Client: An exposed leucine sits among the acidic residues at this site on the acyl carrier protein of Persephonella marina. What does a binder need there?

The target sequence is: MEERIKEIIADQLGIDVEQIKPESKFVDDLGADSLDVVELIMAFEEEFDVEIPDEDAEKIQTVGDVINYIKEKKGE

The starting minibinder, 71 residues long, is: SAFEDRVVQIARRALDKIEEEVGADSPEGRVVRRHYDAILAVPEGREDDAFRALMDMLRAIRAIRRARAAQ

Structure prediction before any mutation:
């Protein structure tokens, strides 16, 4: 799961998967712009078959945030 | 603009996926198509409006999916 999340991020942002840490912020640290974030959320929803509505997406700032969110949704 | 082109590209992909799920001619599909058309209608250089229209479209799609899951 976490490895696949990192692969998606690396592919979407055009960065090395090795640059991605749980504390990495999508915008501040990985260089994502607002549309990159929208596309990432859509990619995560599709890959893991989950819904991430706007109010939850607003709380997701780091790679760790999205990992924890998906774990909660899939492990419930 | 490059930003607006990206907005349209994202919207097109989202439209295609929801149409596969609900059918392009369904009431739900027509709602999402109207959002897509509204994005295309945003004047050049109005990036905030284009982004807002995209978010409205995605919100409508999520609402459709949530309603279907509740049935």
């Amino acid at each position: 799961m976490e490895e696949r999340i990192k692969e998606i991020i690396a592919d979407q942002l055009g960065i090395d998967v090795e640059q991605i840490k749980p504390e990495s912020k999508f915008v501040d640290d990985l260089g994502a712009d607002s549309l990159d974030v929208v596309e990432l959320i859509m990619a995560f929803e599709e890959e893991f078959d989950v819904e991430i509505p706007d109010e939850d997406a607003e709380k997701i700032q780091t790679v760790g945030d999205v990992i924890n969110y998906i774990k909660e949704k899939k492990g419930e | 603009s490059a930003f607006e082109d990206r907005v349209v590209q994202i919207a097109r992909r989202a439209l295609d996926k929801i149409e596969e799920e609900v059918g392009a001619d369904s009431p739900e599909g027509r709602v999402v198509r109207r959002h897509y058309d509204a994005i295309l209608a945003v004047p050049e250089g109005r990036e905030d409006d284009a982004f807002r229209a995209l978010m409205d479209m995605l919100r409508a799609i999520r609402a459709i999916r949530r309603a279907r899951a509740a049935q």

Consultant: Structures and outcomes here are all computed, with no measured affinities behind them. That leucine, target Leu35, meets the binder's Phe3, Arg6, Val7 and Ile10 on helix 1 and Phe51 on helix 3. Both helices also offer basic side chains to the target's carboxylates.

Client: What happens when the binder takes p.Phe3Leu, p.Leu54Asn and p.Arg62Glu?

Consultant: A large predicted loss, with no reliable pose. In the parent, Arg62 pairs with target Glu45 and Asp54 and hydrogen-bonds to the Ile52 backbone, so glutamate is probably repelled. The other edits may also cost hydrophobic cover near target Leu35.

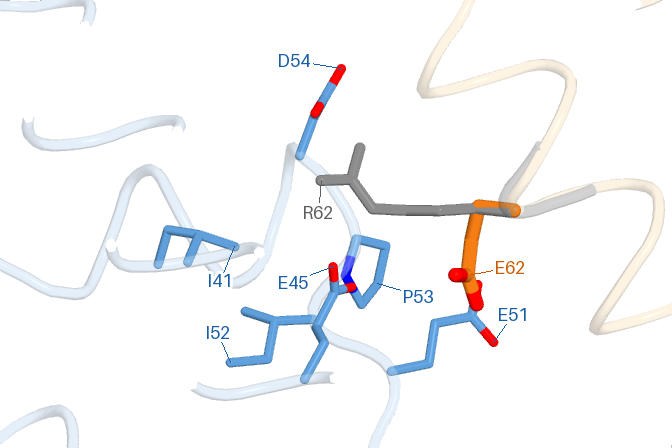
Binder p.Arg62Glu near target Glu45, Ile52 and Asp54, with the old side chain gray, the new one orange and target residues blue. Dashes in these pictures mark polar contacts in a single prediction; a bond that most other predictions lack is treated as absent in the text.

Client: And p.Arg13Asp, p.Lys17Pro and p.Leu58Met?

Consultant: This mutant is predicted to bind far more weakly, and its placement is uncertain. The parent's Arg13 and Lys17 pair with target Glu39 and Glu46. Both positive charges go, and proline may distort helix 1, obscuring any effect of methionine beside target Met42.

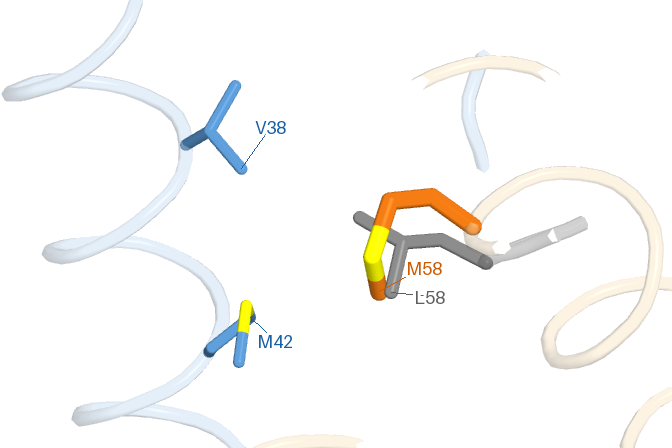
Binder p.Leu58Met with target Val38 and Met42.

Client: How about p.Ile10His, p.Arg13Lys and p.Lys17Tyr?

Consultant: It comes out far behind in the prediction, without a convincing complex. Binder Ile10 lies against target Leu35, Glu39 and Met42, where polar histidine may fit poorly. Lysine preserves the charge at 13, but tyrosine removes it at 17.

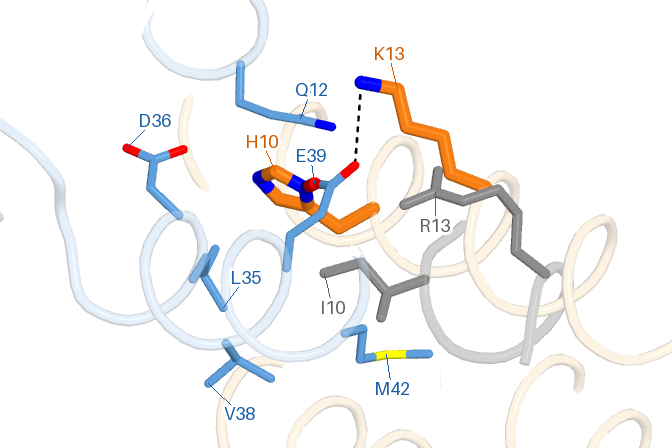
Binder p.Ile10His and p.Arg13Lys with target Leu35, Glu39 and Met42.

Client: What of p.Ala14Val with p.Lys17Ile?

Consultant: These are predicted to weaken binding greatly, leaving no trustworthy pose. Binder Ala14 only grazes target Met42, and isoleucine cannot replace lysine's salt bridge to target Glu46. Both new residues are also beta-branched, which may destabilize the helix.

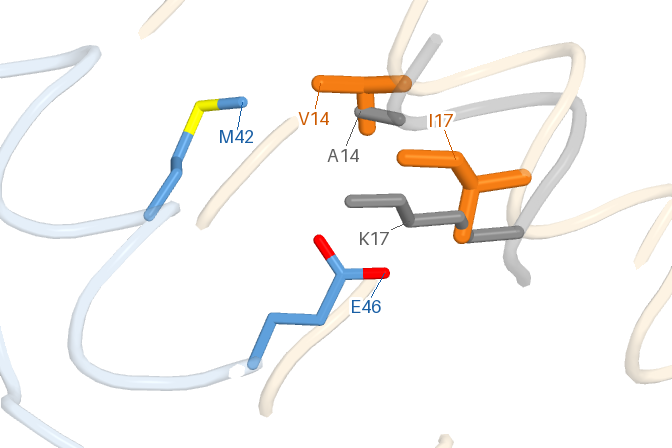
Binder p.Ala14Val and p.Lys17Ile with target Met42 and Glu46.

Client: And p.Arg13Phe with p.Leu58Ile?

Consultant: The predicted loss is large, and the docking is unresolved. Binder position 58 stays hydrophobic beside target Met42, so losing arginine's pairing with target Glu39 seems the likelier cause.

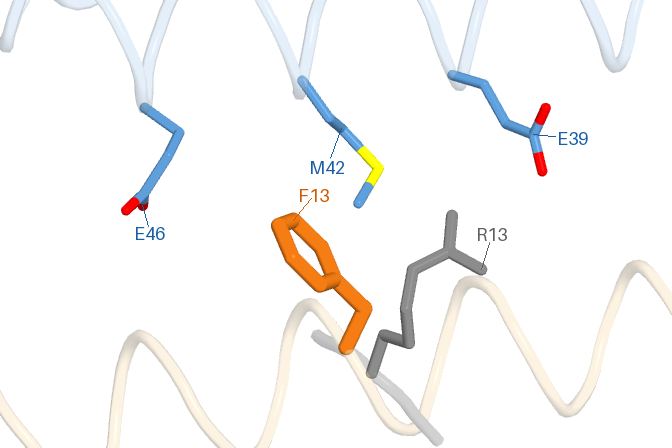
Binder p.Arg13Phe with target Glu39, Met42 and Glu46.

Client: What do p.Val7Ala, p.Ile10Met and p.Arg13Met do?

Consultant: Much weaker binding is predicted, with no dependable arrangement. Alanine offers target Leu35 less surface, while the methionines replace a compact hydrophobic group and the charge facing target Glu39. Any of these could contribute.

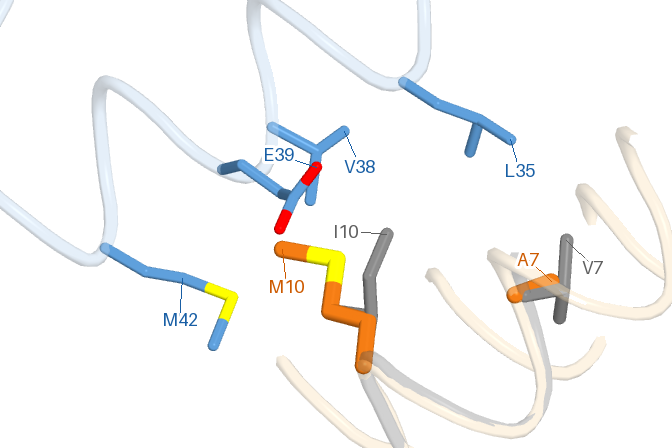
Binder p.Val7Ala and p.Ile10Met with target Leu35, Glu39 and Met42.

Client: And p.Ala14Arg, p.Arg62Met and p.Arg66Lys?

Consultant: This mutant falls far behind in the prediction and cannot be placed reliably. Methionine cannot reproduce the parent's salt bridges to target Glu45 and Asp54. Arginine at 14 might crowd target Met42, and lysine has less reach toward target Glu51.

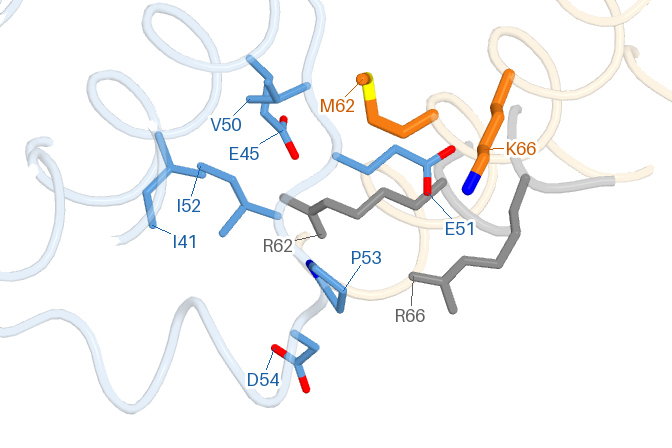
Binder p.Arg62Met and p.Arg66Lys with target Glu45, Glu51 and Asp54.

Client: How does p.Ile10Val with p.Lys17Leu fare?

Consultant: It is predicted to bind more weakly. Valine keeps isoleucine's neighbours, target Leu35, Glu39 and Met42. Leucine still touches target Glu46 but forms no salt bridge, and binder Arg6 loses its link to Glu39. Reduced charge pairing plausibly explains the decline.

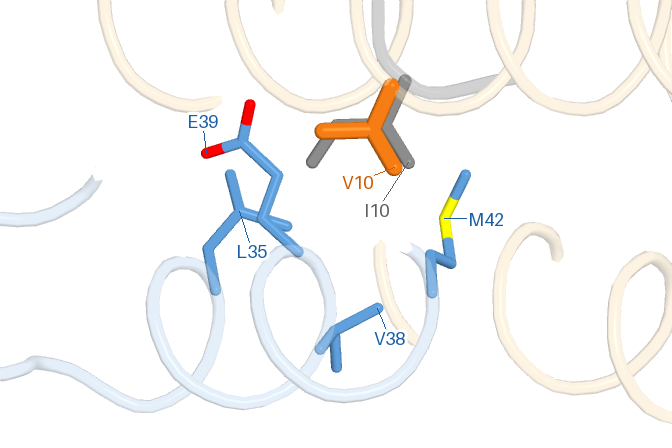
Binder p.Ile10Val with target Leu35, Glu39 and Met42.

Client: What about p.Arg6Lys, p.Leu58Ile and p.Arg59Glu?

Consultant: A predicted gain, so this mutant becomes the parent. Lys6 keeps target Asp33, Asp36 and Leu35 but not Glu39. Ile58 still meets target Met42, while Glu59 gives up the bridge to target Asp54. Binder Met55 now rests on target Val38, though binder Ile10 and Phe51 lose target Met42 and Ser34 respectively. These contacts don't clearly explain the gain, and no single edit can take the credit.

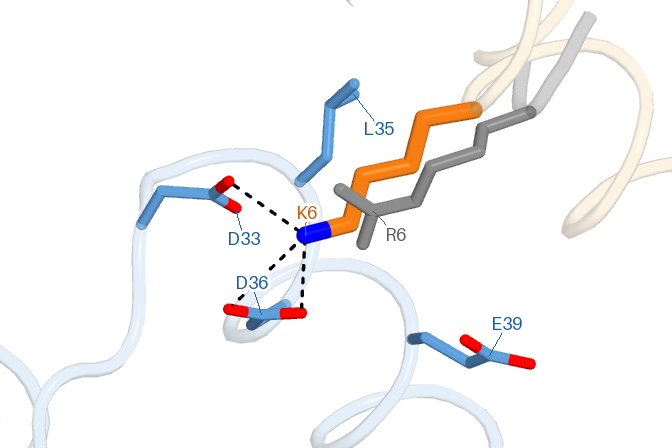
Binder p.Arg6Lys with target Asp33, Leu35, Asp36 and Glu39.

Client: On that parent, what of p.Phe3Tyr, p.Lys6Thr and p.Arg66Lys?

Consultant: They are predicted to weaken binding sharply. Tyr3 and Thr6 still touch target Leu35, but the bridges to target Asp33 and Asp36 vanish, and Lys66 merely brushes arginine's former partner, target Glu51. Binder Arg62 leaves Glu51 too. A new bridge from binder Arg65 to target Glu46 apparently cannot compensate.

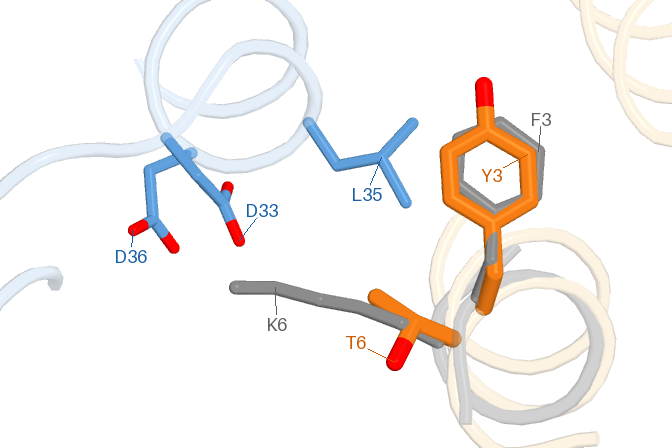
Binder p.Phe3Tyr and p.Lys6Thr with target Asp33, Leu35 and Asp36.

Client: And p.Lys17Arg, p.Glu21Asp and p.Arg65Phe?

Consultant: The prediction puts it far behind. Arg17 retains the salt bridge to target Glu46, and Asp21 still holds a like charge nearby. Phe65 loses arginine's contact with that glutamate, which may be the main cost.

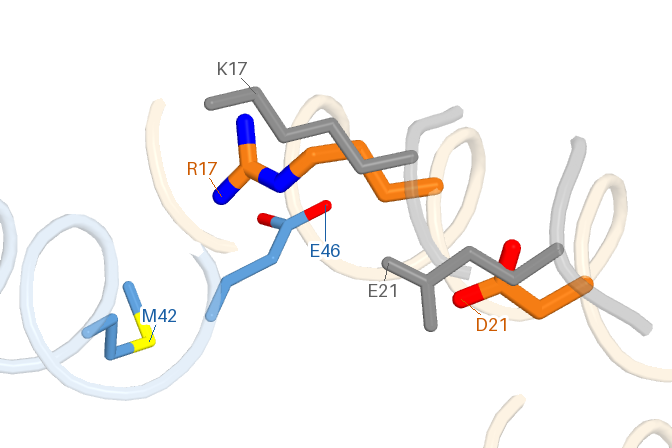
Binder p.Lys17Arg and p.Glu21Asp with target Met42 and Glu46.

Client: How about p.Arg13Tyr with p.Arg65Ala?

Consultant: A large predicted loss, with no credible pose. The parent's arginines meet target Glu39 and Glu46, and removing both probably reduces attraction to this acidic helix.

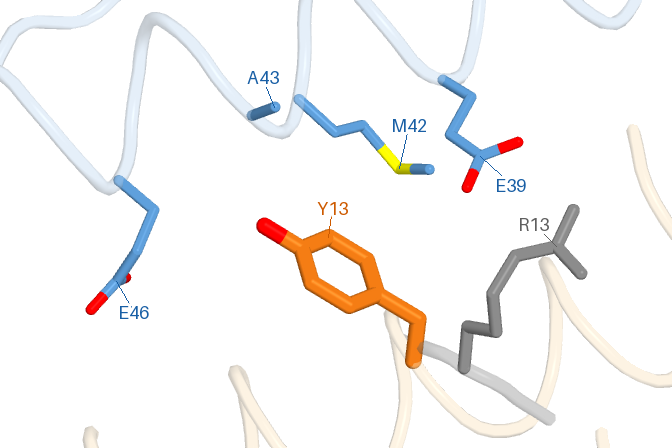
Binder p.Arg13Tyr with target Glu39, Met42 and Glu46.

Client: And p.Phe3Tyr with p.Lys17Arg?

Consultant: This mutant is predicted to bind more tightly and becomes the parent. Tyr3 covers target Leu35 as phenylalanine does, and Arg17 keeps both the packing and the salt bridge at target Glu46. The unchanged contacts leave the gain unexplained. Each edit appears in an earlier losing mutant, which suggests that the accompanying edits do the damage there.

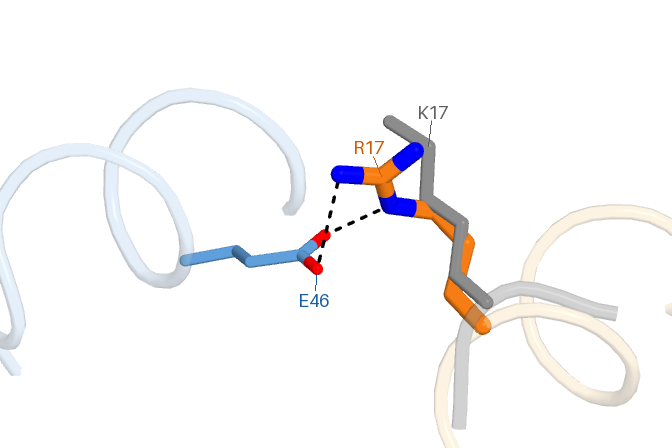
Binder p.Lys17Arg with target Glu46.

Client: What follows from p.Ile10Arg and p.Arg65Asn?

Consultant: Predicted binding is far weaker, and no clear pose emerges. Arginine puts a long, charged group where isoleucine meets target Leu35, probably disrupting packing despite nearby Glu39. Asparagine also removes a positive charge beside target Glu46.

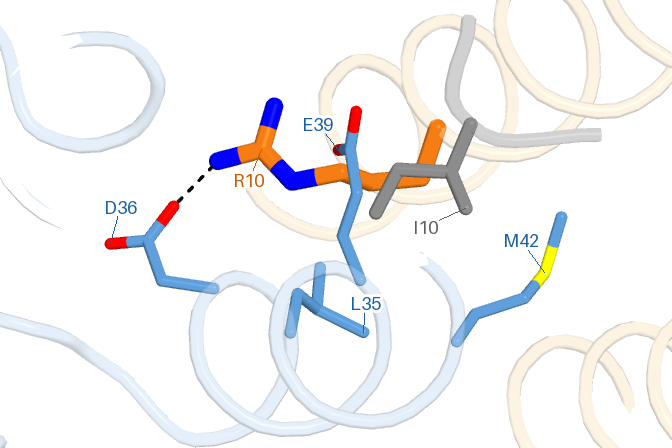
Binder p.Ile10Arg with target Leu35, Asp36 and Glu39.

Client: And p.Ile10Asp with p.Arg66Ala?

Consultant: It comes out far behind in the prediction, its placement uncertain. Aspartate likely packs poorly against target Leu35 and repels Glu39, while alanine cannot keep the salt bridge to target Glu51.

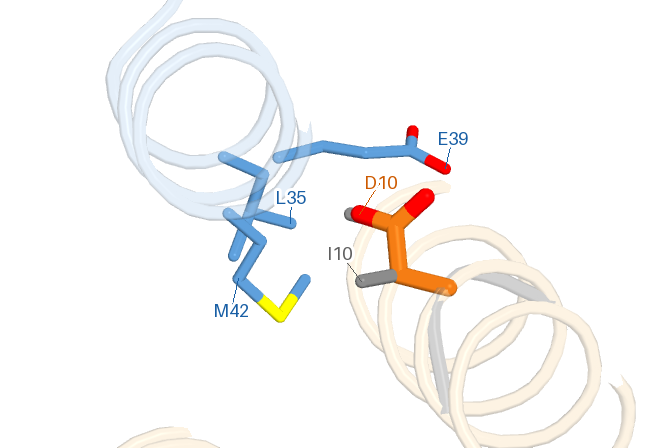
Binder p.Ile10Asp with target Leu35, Glu39 and Met42.

Client: What about p.Lys6Arg with p.Ile58Trp?

Consultant: The pair is predicted to weaken binding greatly. Arg6 keeps lysine's partners. Trp58 extends beyond target Met42 to Val38, Ile41 and Glu45, hydrogen-bonding to that glutamate, and binder Ile10 regains Met42. The added contacts don't explain the loss, though tryptophan's bulk may strain the fit.

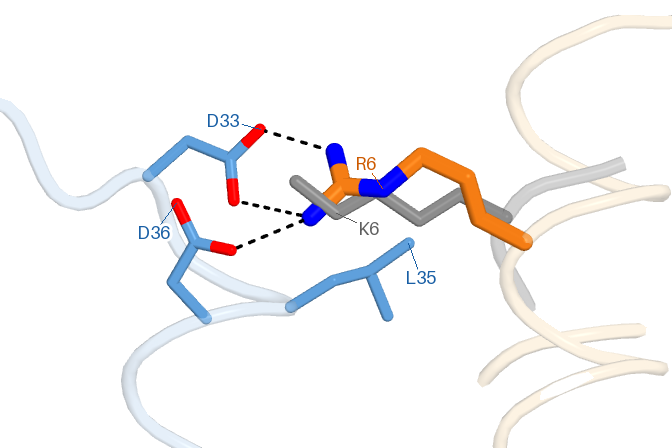
Binder p.Lys6Arg with target Asp33, Leu35 and Asp36.

Client: Which design is best overall?

Consultant: The one carrying p.Phe3Tyr, p.Arg6Lys, p.Lys17Arg, p.Leu58Ile and p.Arg59Glu. It is predicted to bind far more tightly than the start, with a confidently modelled interface.

Its sequence is: SAYEDKVVQIARRALDRIEEEVGADSPEGRVVRRHYDAILAVPEGREDDAFRALMDMIEAIRAIRRARAAQ

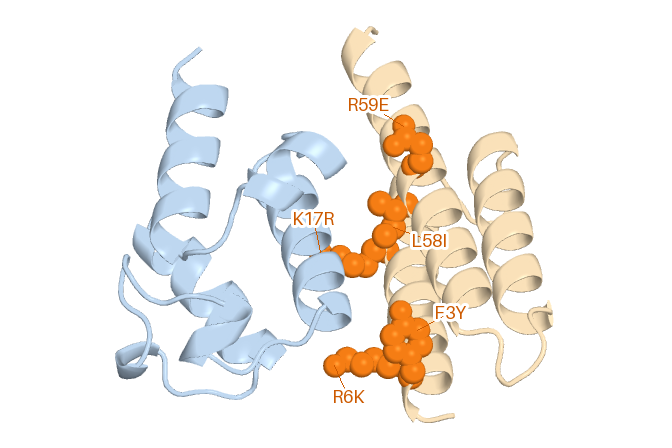
The final complex, with the target pale blue, the binder pale orange and side chains that differ from the start as orange spheres.

Client: So what does this target want from a binder?

Consultant: The predictions favor a hydrophobic centre edged with positive charge. Binder Tyr3, Val7, Ile10 and Phe51 surround target Leu35, while binder Met55 and Ile58 cover target Val38 and Met42. Around them, binder Lys6 pairs with target Asp33 and Asp36. Binder arginines serve the target's other acids: position 13 for Glu39, 17 and 65 for Glu46, 62 for Glu45 and Asp54, and 66 for Glu51. The salt bridge from binder position 59 appears dispensable.

Because every mutant combines edits, these preferences are inferences. The predictions favor conservative changes that preserve that pattern, and they disfavor neutralizing or reversing those basic residues, polar or charged groups at binder position 10, proline within helix 1, and probably a bulky ring at 58.